Mutational analysis of a minibinder against a bacterial protein-tyrosine-phosphatase

The target is a protein-tyrosine-phosphatase from Gammaproteobacteria, possibly a single domain of it: MIKVLFVCLGNICRSPTAHAVLRSKVRDMGLQHAIQVDSAGTGSWHIGSPPDERSIQIAEKNGYDMSGIYARQICASDFEEFNYILAMDKENLLNIQKVKGYSESINLDYFLKFNSTSNTLDVPDPYYGKVDGFSNVLELIEETSDELLDHLKTKITSVG

The starting design is an 88-residue minibinder: QPKFKKGGGKSPYARPKSEAEFYEFLDMKLFKLSRLREAQAKVRAEIAEASKSKSKGSKKKVAELKEDLEFLKIGERQVLRYLADVLQ

Structure prediction before any mutation:
């Protein structure tokens, strides 16, 4: 079982979208018994909230169901549970390192490190943007999630 | 100091636990409102400029800009709902 945690600031726009996209791609491949996906935020202001309505609209328009995803704050037990902790941007990464229980042995990296064509490691925050800001973030997440899933599949079958 | 009402079974929102957390909460939400309202003002100006023409291209651009404006308004309404819930 491989467990992946996506982390952004509020857990209402970027990390819930990555959560829904990877969850959908894992299910489409029949790998839900081997790969589990979750998301969290570094901030506490949205705990308990569903994703941003704008993120939901764009995701659903593109075939991704965001139901069952609610904002939560990253905590110490996440470092014990998750094999991959993937930050959406530099500020997220730095804030994860300040959480009690973090150590250098934790597999923390940027989500966009898996995107072979990206010159940036930051997924833009669409919160203050227009329709195209949300759409462009979704496309970036889709592209990166395909490459991430290819990587995760090698970890399931590495013995063979 | 504003009194925090119960959020009950109908509120999904985390509530500030102290006076210091409350002021940080307000600062963050007011900043978000300011930014979302600024973006709306820019889009309204773009709609006004594009509306000077009656061409099919201009009408299509105005429709797209109106969709952008509605998206930003959704963002603003979500912030206002959160504020209203915490401040009750």
């Amino acid at each position: 079982m491989i467990k992946v945690l996506f982390v952004c600031l509020g857990n209402i726009c970027r990390s819930p979208t990555a959560h829904a996209v990877l969850r959908s791609k894992v299910r489409d491949m029949g790998l839900q018994h081997a790969i589990q996906v979750d998301s969290a935020g570094t901030g506490s202001w949205h705990i308990g909230s569903p994703p941003d309505e704008r993120s939901i609209q764009i995701a659903e328009k593109n075939g991704y169901d965001m139901s069952g995803i609610y904002a939560r704050q990253i905590c110490a037990s996440d470092f014990e549970e998750f094999n991959y902790i993937l930050a959406m941007d530099k500020e997220n990464l730095l804030n994860i390192q300040k959480v009690k229980g973090y150590s250098e042995s934790i597999n923390l990296d940027y989500f966009l490190k898996f995107n072979s064509t990206s010159n940036t490691l930051d997924v833009p925050d669409p919160y203050y943007g227009k329709v195209d800001g949300f759409s462009n973030v979704l496309e970036l997440i889709e592209e990166t999630s395909d490459e991430l899933l290819d990587h995760l599949k090698t970890k399931i079958t590495s013995v063979g | 100091q504003p009194k925090f009402k119960k959020g009950g079974g109908k509120s999904p929102y985390a509530r500030p636990k102290s006076e210091a957390e409350f002021y940080e909460f307000l600062d963050m939400k007011l900043f978000k409102l300011s930014r979302l309202r600024e973006a709306q003002a820019k889009v309204r100006a773009e709609i006004a400029e594009a509306s000077k023409s009656k061409s099919k291209g201009s009408k299509k651009k105005v429709a797209e800009l109106k969709e952008d404006l509605e998206f930003l308004k959704i963002g603003e309404r979500q912030v206002l709902r959160y504020l209203a819930d915490v401040l009750q």

All structures and outcomes described here are computed, and none has been measured.

1. The mutation L36F, in the binder's first helix, gives a predicted gain over the starting design. The leucine rests against target Y127 and Y128, and the phenylalanine keeps both while also reaching target R54. A larger, flat ring probably fills the space between the tyrosines and the arginine better. Elsewhere, binder L72 meets target K130 and binder E67 draws away from target V131. This mutant becomes the current lead.

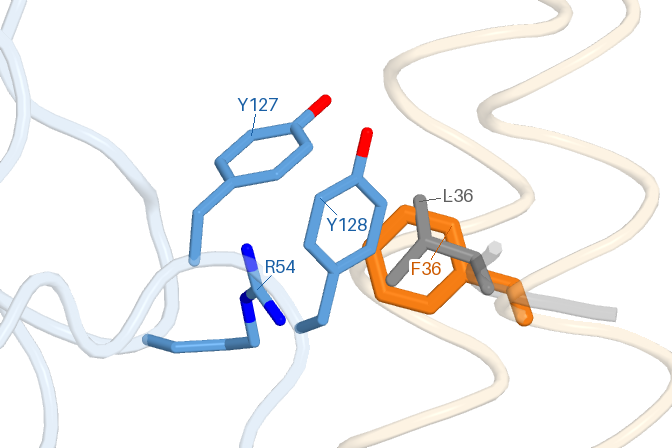
L36F beside target R54, Y127 and Y128, with the old side chain in gray, the new in orange and target residues in blue. The close-ups each come from a single predicted structure, whose polar contacts are dashed; the text goes by what most predictions agree on, which may be fewer bonds.

2. Together, E67A and D68Q in the second helix cause a large predicted loss. Binder E67 only grazes target V131, whereas D68 lies against target K130 and hydrogen-bonds to the V131 backbone. The mutant cannot be placed reliably on the target. Losing the short, acidic aspartate is the likelier cause, though neither mutation is tested alone.

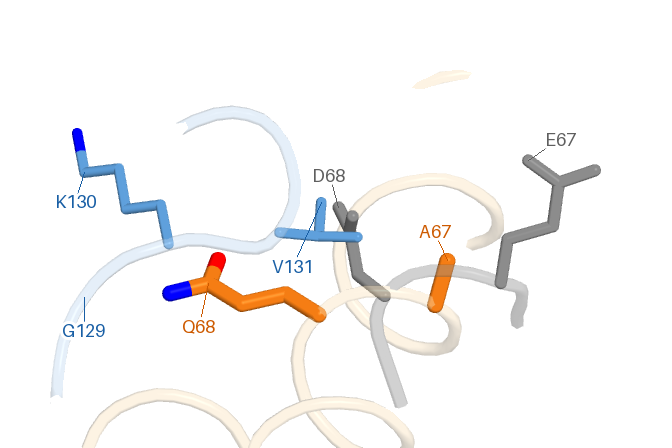
D68Q and E67A near target G129, K130 and V131.

3. A large predicted loss also follows R35K and F36L in the first helix with F71M in the second. In the current lead, R35 leans on target Y128, F36 spans target R54, Y127 and Y128, and F71 sits among target R54, I58, V131 and F134. The mutant's position is too uncertain for contacts to be assigned. It undoes the earlier gain and removes another ring from a largely hydrophobic patch, either of which may contribute.

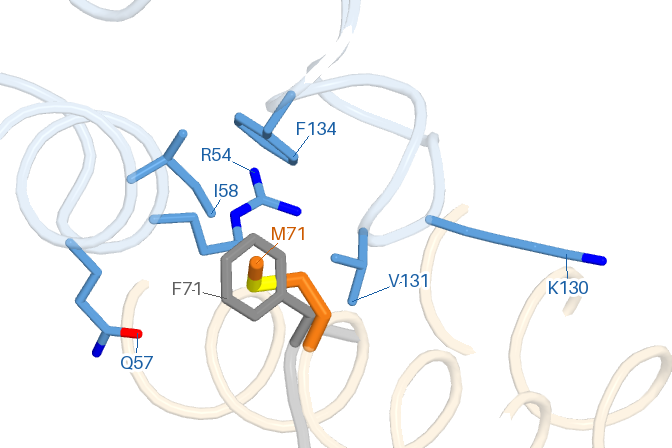
F71M among target R54, Q57, I58, K130, V131 and F134.

4. Combining P12I, in the binder's N-terminal loop, with K29Y and K32M in the first helix yields a predicted gain. Y29 lies against target W45 and hydrogen-bonds to its backbone, where the lysine had no lasting contact. M32 keeps target Y127 and Y128 and adds H46. Uncharged side chains plausibly suit this aromatic surface better than lysines, although the credit cannot be divided. I12 loses the proline's faint contacts, while the loop shifts: binder A14 and P16 leave target W45, A14 forms a backbone hydrogen bond with target I47, and binder Y13 meets target S49. All three mutations pass into the current lead.

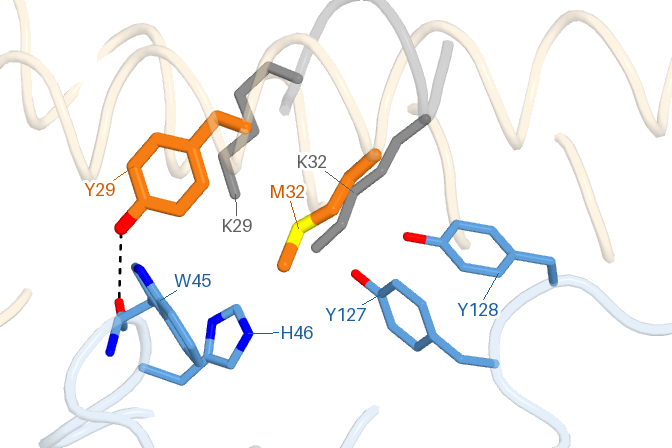
K32M and K29Y with target W45, H46, Y127 and Y128.

5. The mutant carrying F4M and E46F shows a predicted loss. In the binder's loop, F4 covers target G48, S49, P50 and Y70, and in the first helix E46 forms a salt bridge with target K130. Neither replacement stays in touch with the target. The loss may reflect the missing ring, the missing charge or both.

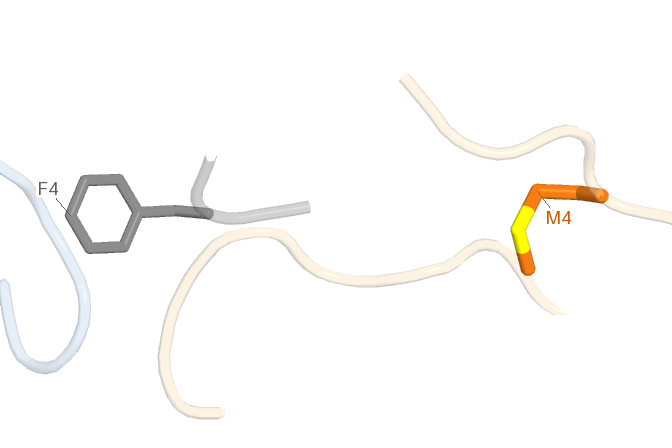
F4M, with the old binder laid onto the new pose and no target residue close enough to draw.

6. M28Q and R35K, both in the first helix, leave the prediction essentially unchanged and are not retained. Glutamine rests on target W45 as methionine does, and lysine takes over the arginine's contact with target Y128, although binder F4 slips off target G48. Long, flexible side chains appear able to stand in for one another here. R35K is therefore unlikely to explain the third mutant by itself.

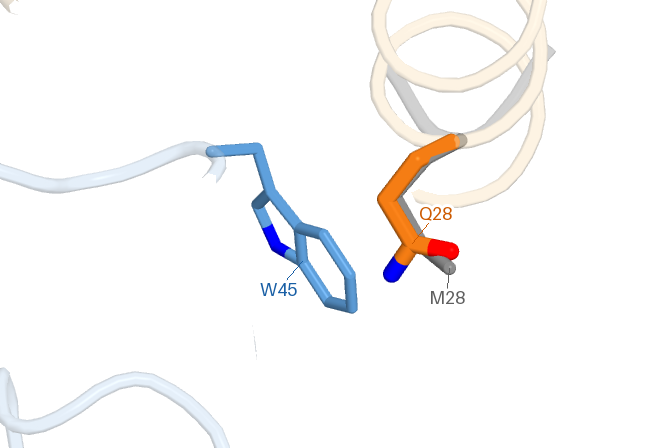
M28Q next to target W45.

7. Pairing F25W with M32K in the first helix produces a predicted loss. The tryptophan contacts target S44 and W45 just as the phenylalanine does, while the restored lysine keeps target Y127 and Y128 but not H46. The salt bridge from binder E46 also disappears, and new hydrogen bonds from binder Q78 to target D52 and E53 do not compensate. This agrees with a preference for methionine at 32, though the bulkier ring at 25 may share responsibility.

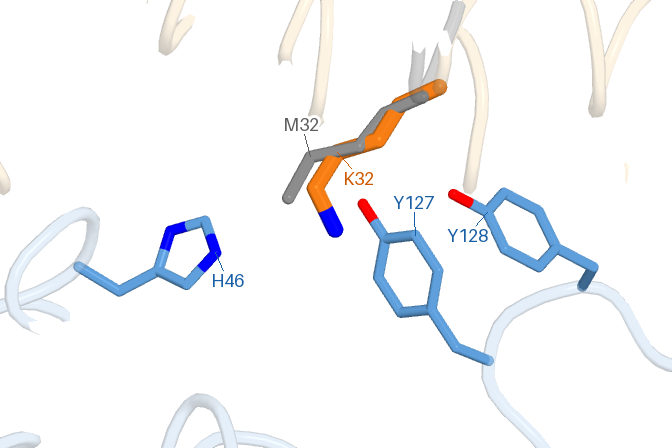
M32K beside target H46, Y127 and Y128.

8. With F4W, R35K and G75Q, the predicted loss is large. No dependable complex emerges, so the fate of the F4 contacts around target P50 and the R35 contact with target Y128 is unknown. Since R35K is tolerated in the sixth mutant, suspicion falls on the other mutations. Tryptophan may be too large for the loop site, or glutamine may crowd target R54, which G75 in the second helix just brushes.

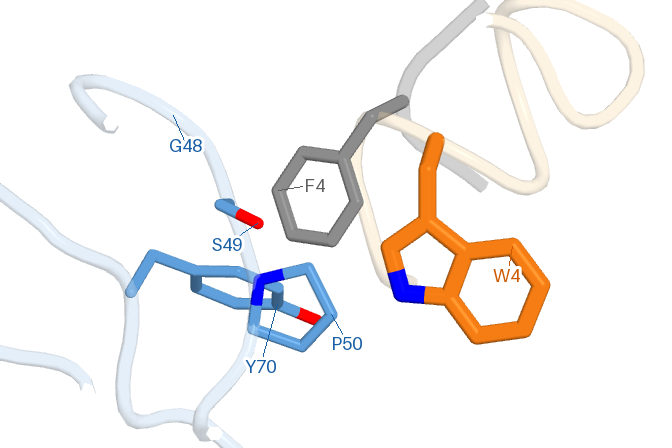
F4W near target G48, S49, P50 and Y70.

9. R81Y, late in the second helix, makes no appreciable difference to the prediction. The arginine's salt bridge with target E53 is lost, the tyrosine finds no stable partner, and binder F4 leaves target G48. The ion pair apparently contributes little, perhaps because water competes for it. The current lead keeps R81.

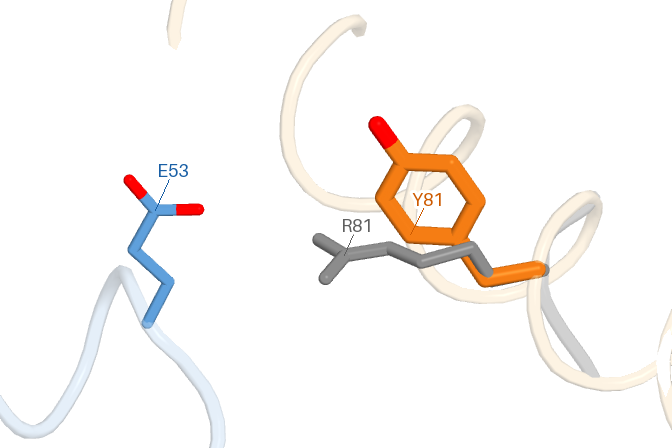
R81Y and target E53.

10. R81M is likewise neutral in the prediction and is set aside. Methionine cannot pair with target E53 and makes no persistent contact of its own. With both an aromatic and a flexible nonpolar replacement tolerated, the positive charge at 81 seems dispensable.

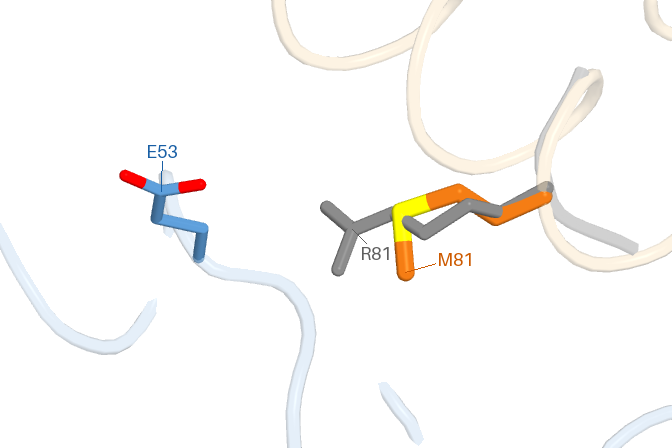
R81M and target E53.

11. A14V in the loop, with L65I and L72F in the second helix, brings neither predicted gain nor loss. V14 still touches target I47 but lacks the backbone hydrogen bond, and I65 loses a marginal contact with target K130. F72 settles against target G129 and K130, where leucine only skims Y128 and G129. Binder Q78 gains hydrogen bonds to target D52 and E53, while the E46 salt bridge is lost. These changes may offset one another, and the current lead stands.

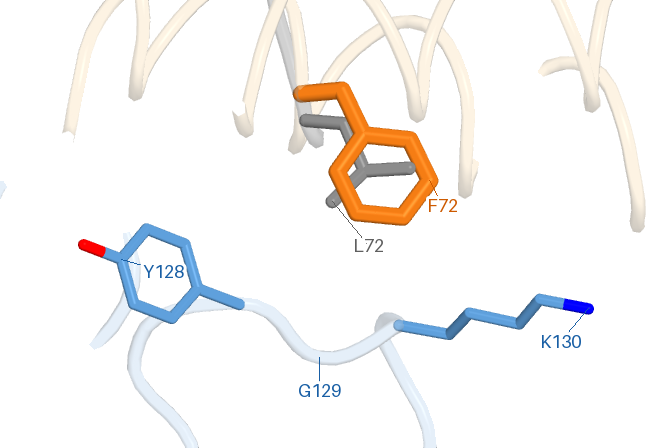
L72F alongside target Y128, G129 and K130.

12. The combination of P2V, M28S and F71L suffers a large predicted loss. Position 2, in the loop, has almost no contact to lose, and S28 still touches target W45, though serine offers less surface than methionine or glutamine. L71 keeps target R54, V131 and F134 and picks up K130, but no longer reaches I58. Both mutants lacking F71 fare badly, which suggests that this patch needs the ring, although each carries other mutations.

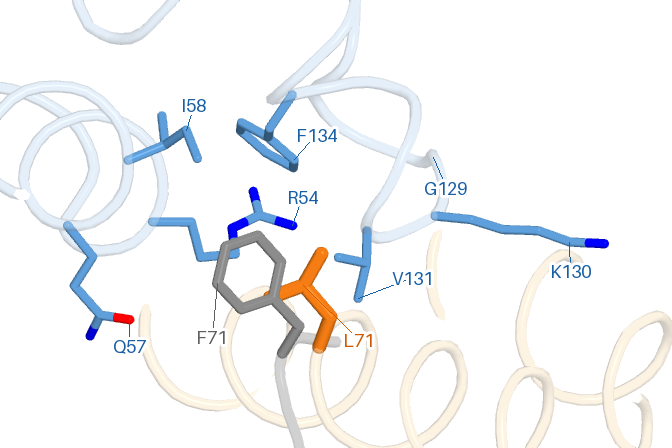
F71L with target R54, I58, V131, F134 and their neighbours.

13. Introducing F25N and F31L into the first helix leads to a large predicted loss. The small, polar asparagine gives up the hold of F25 on target S44 and W45, whereas L31 loses only a glancing contact with target Y128. Binder A14 and M32 also loosen from target I47 and H46, respectively. Removal of the ring beside W45 is the more plausible cause.

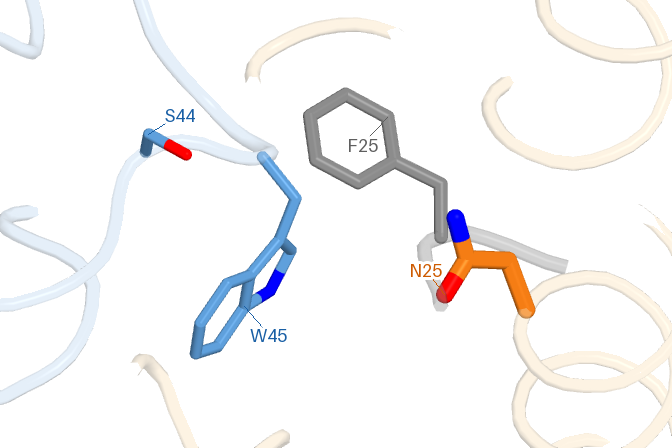
F25N facing target S44 and W45.

14. E24I, R35L and L72F together incur a large predicted loss. In the first helix, I24 drops a faint contact with target W45 and L35 remains against target Y128, while F72 again meets target G129 and K130. Binder F25 loses target S44, M32 loses target H46, and the E46 salt bridge breaks. Because L72F is tolerated in the eleventh mutant, the removal of polar side chains at 24 and 35 is more suspect.

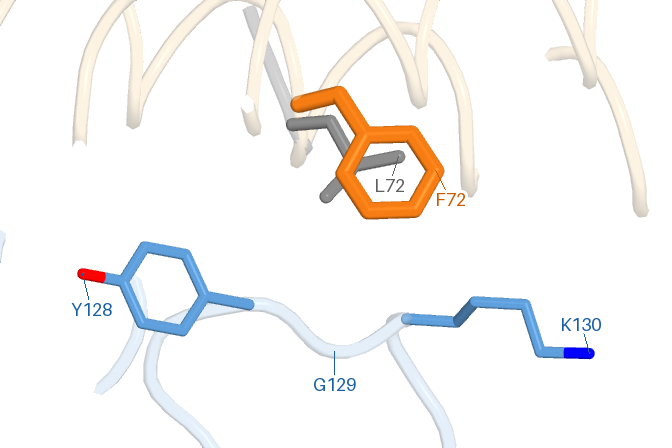
L72F near target Y128, G129 and K130.

15. For E24I with V43L, also in the first helix, the result is a predicted loss. I24 again makes no steady contact, and position 43 only skirts target K130 with either side chain. Binder F71 gains K130, while E46 loses its salt bridge and E67 leaves target V131. The contacts at the mutated positions do not explain the outcome, though E24I is common to this loss and the previous one.

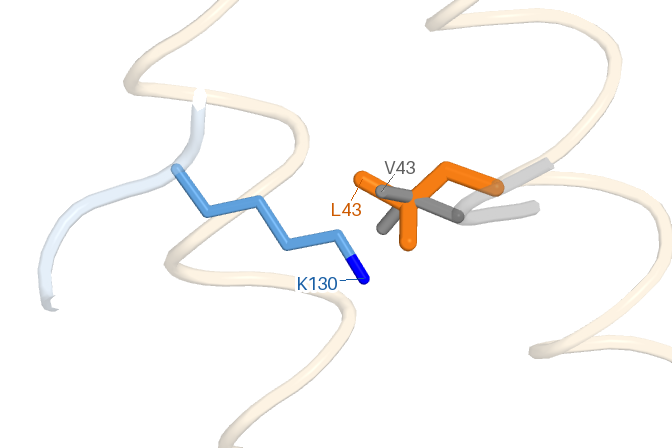
V43L close to target K130.

16. F31L combined with R35N delivers a predicted gain, and the mutant becomes the current lead. L31 again forgoes the weak contact with target Y128, while N35 both rests against that tyrosine and hydrogen-bonds to it. Arginine, lysine and leucine at 35 all touch the ring without forming this bond, so the short amide probably accounts for the gain, though it is not tested alone. The result also supports F25N as the cause of the thirteenth mutant's loss.

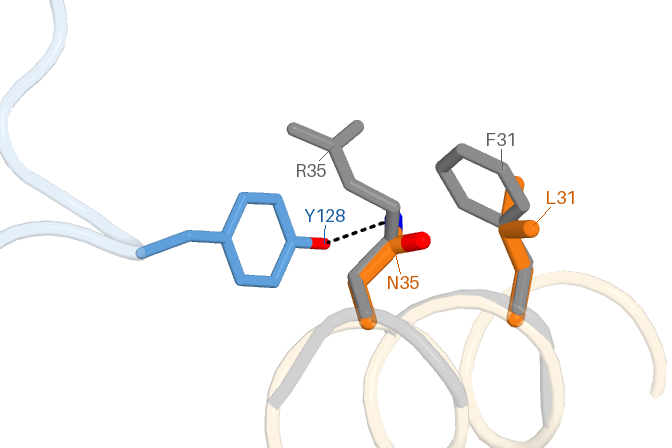
R35N and F31L beside target Y128.

This last mutant is the best design overall, with a confidently modelled interface and a large predicted gain over the start. It carries P12I, K29Y, F31L, K32M, R35N and L36F: QPKFKKGGGKSIYARPKSEAEFYEFLDMYLLMLSNFREAQAKVRAEIAEASKSKSKGSKKKVAELKEDLEFLKIGERQVLRYLADVLQ

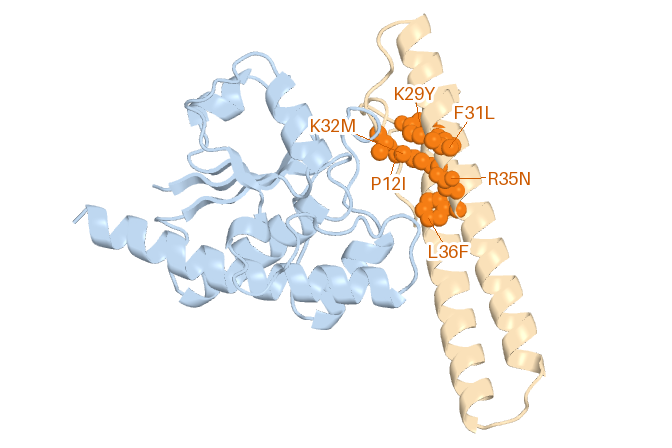
The final complex, with the target in pale blue, the binder in pale orange and side chains that differ from the start as orange spheres.

The predictions favor a binder that covers the target's aromatic loop residues with uncharged side chains. Target W45 is best met by phenylalanine at 25, tyrosine at 29 and a long side chain at 28. Target H46, Y127 and Y128 are served by methionine at 32, a hydrogen-bonding asparagine at 35 and phenylalanine at 36, which also reaches R54. On the second helix, the favored residues are phenylalanine at 71, against target I58, V131 and F134, and aspartate at 68, beside K130 and the V131 backbone.

The salt bridge from binder R81 appears optional, and that from E46 is missing in several losses but also in a neutral mutant. The predictions argue against giving up the rings at 25, 36 or 71 and against lysine at 32. More tentatively, they disfavor replacing F4 or E24 and adding bulk at 75. Apart from the preference at 36 and the tolerance at 81, these conclusions rest on mutations made in combination.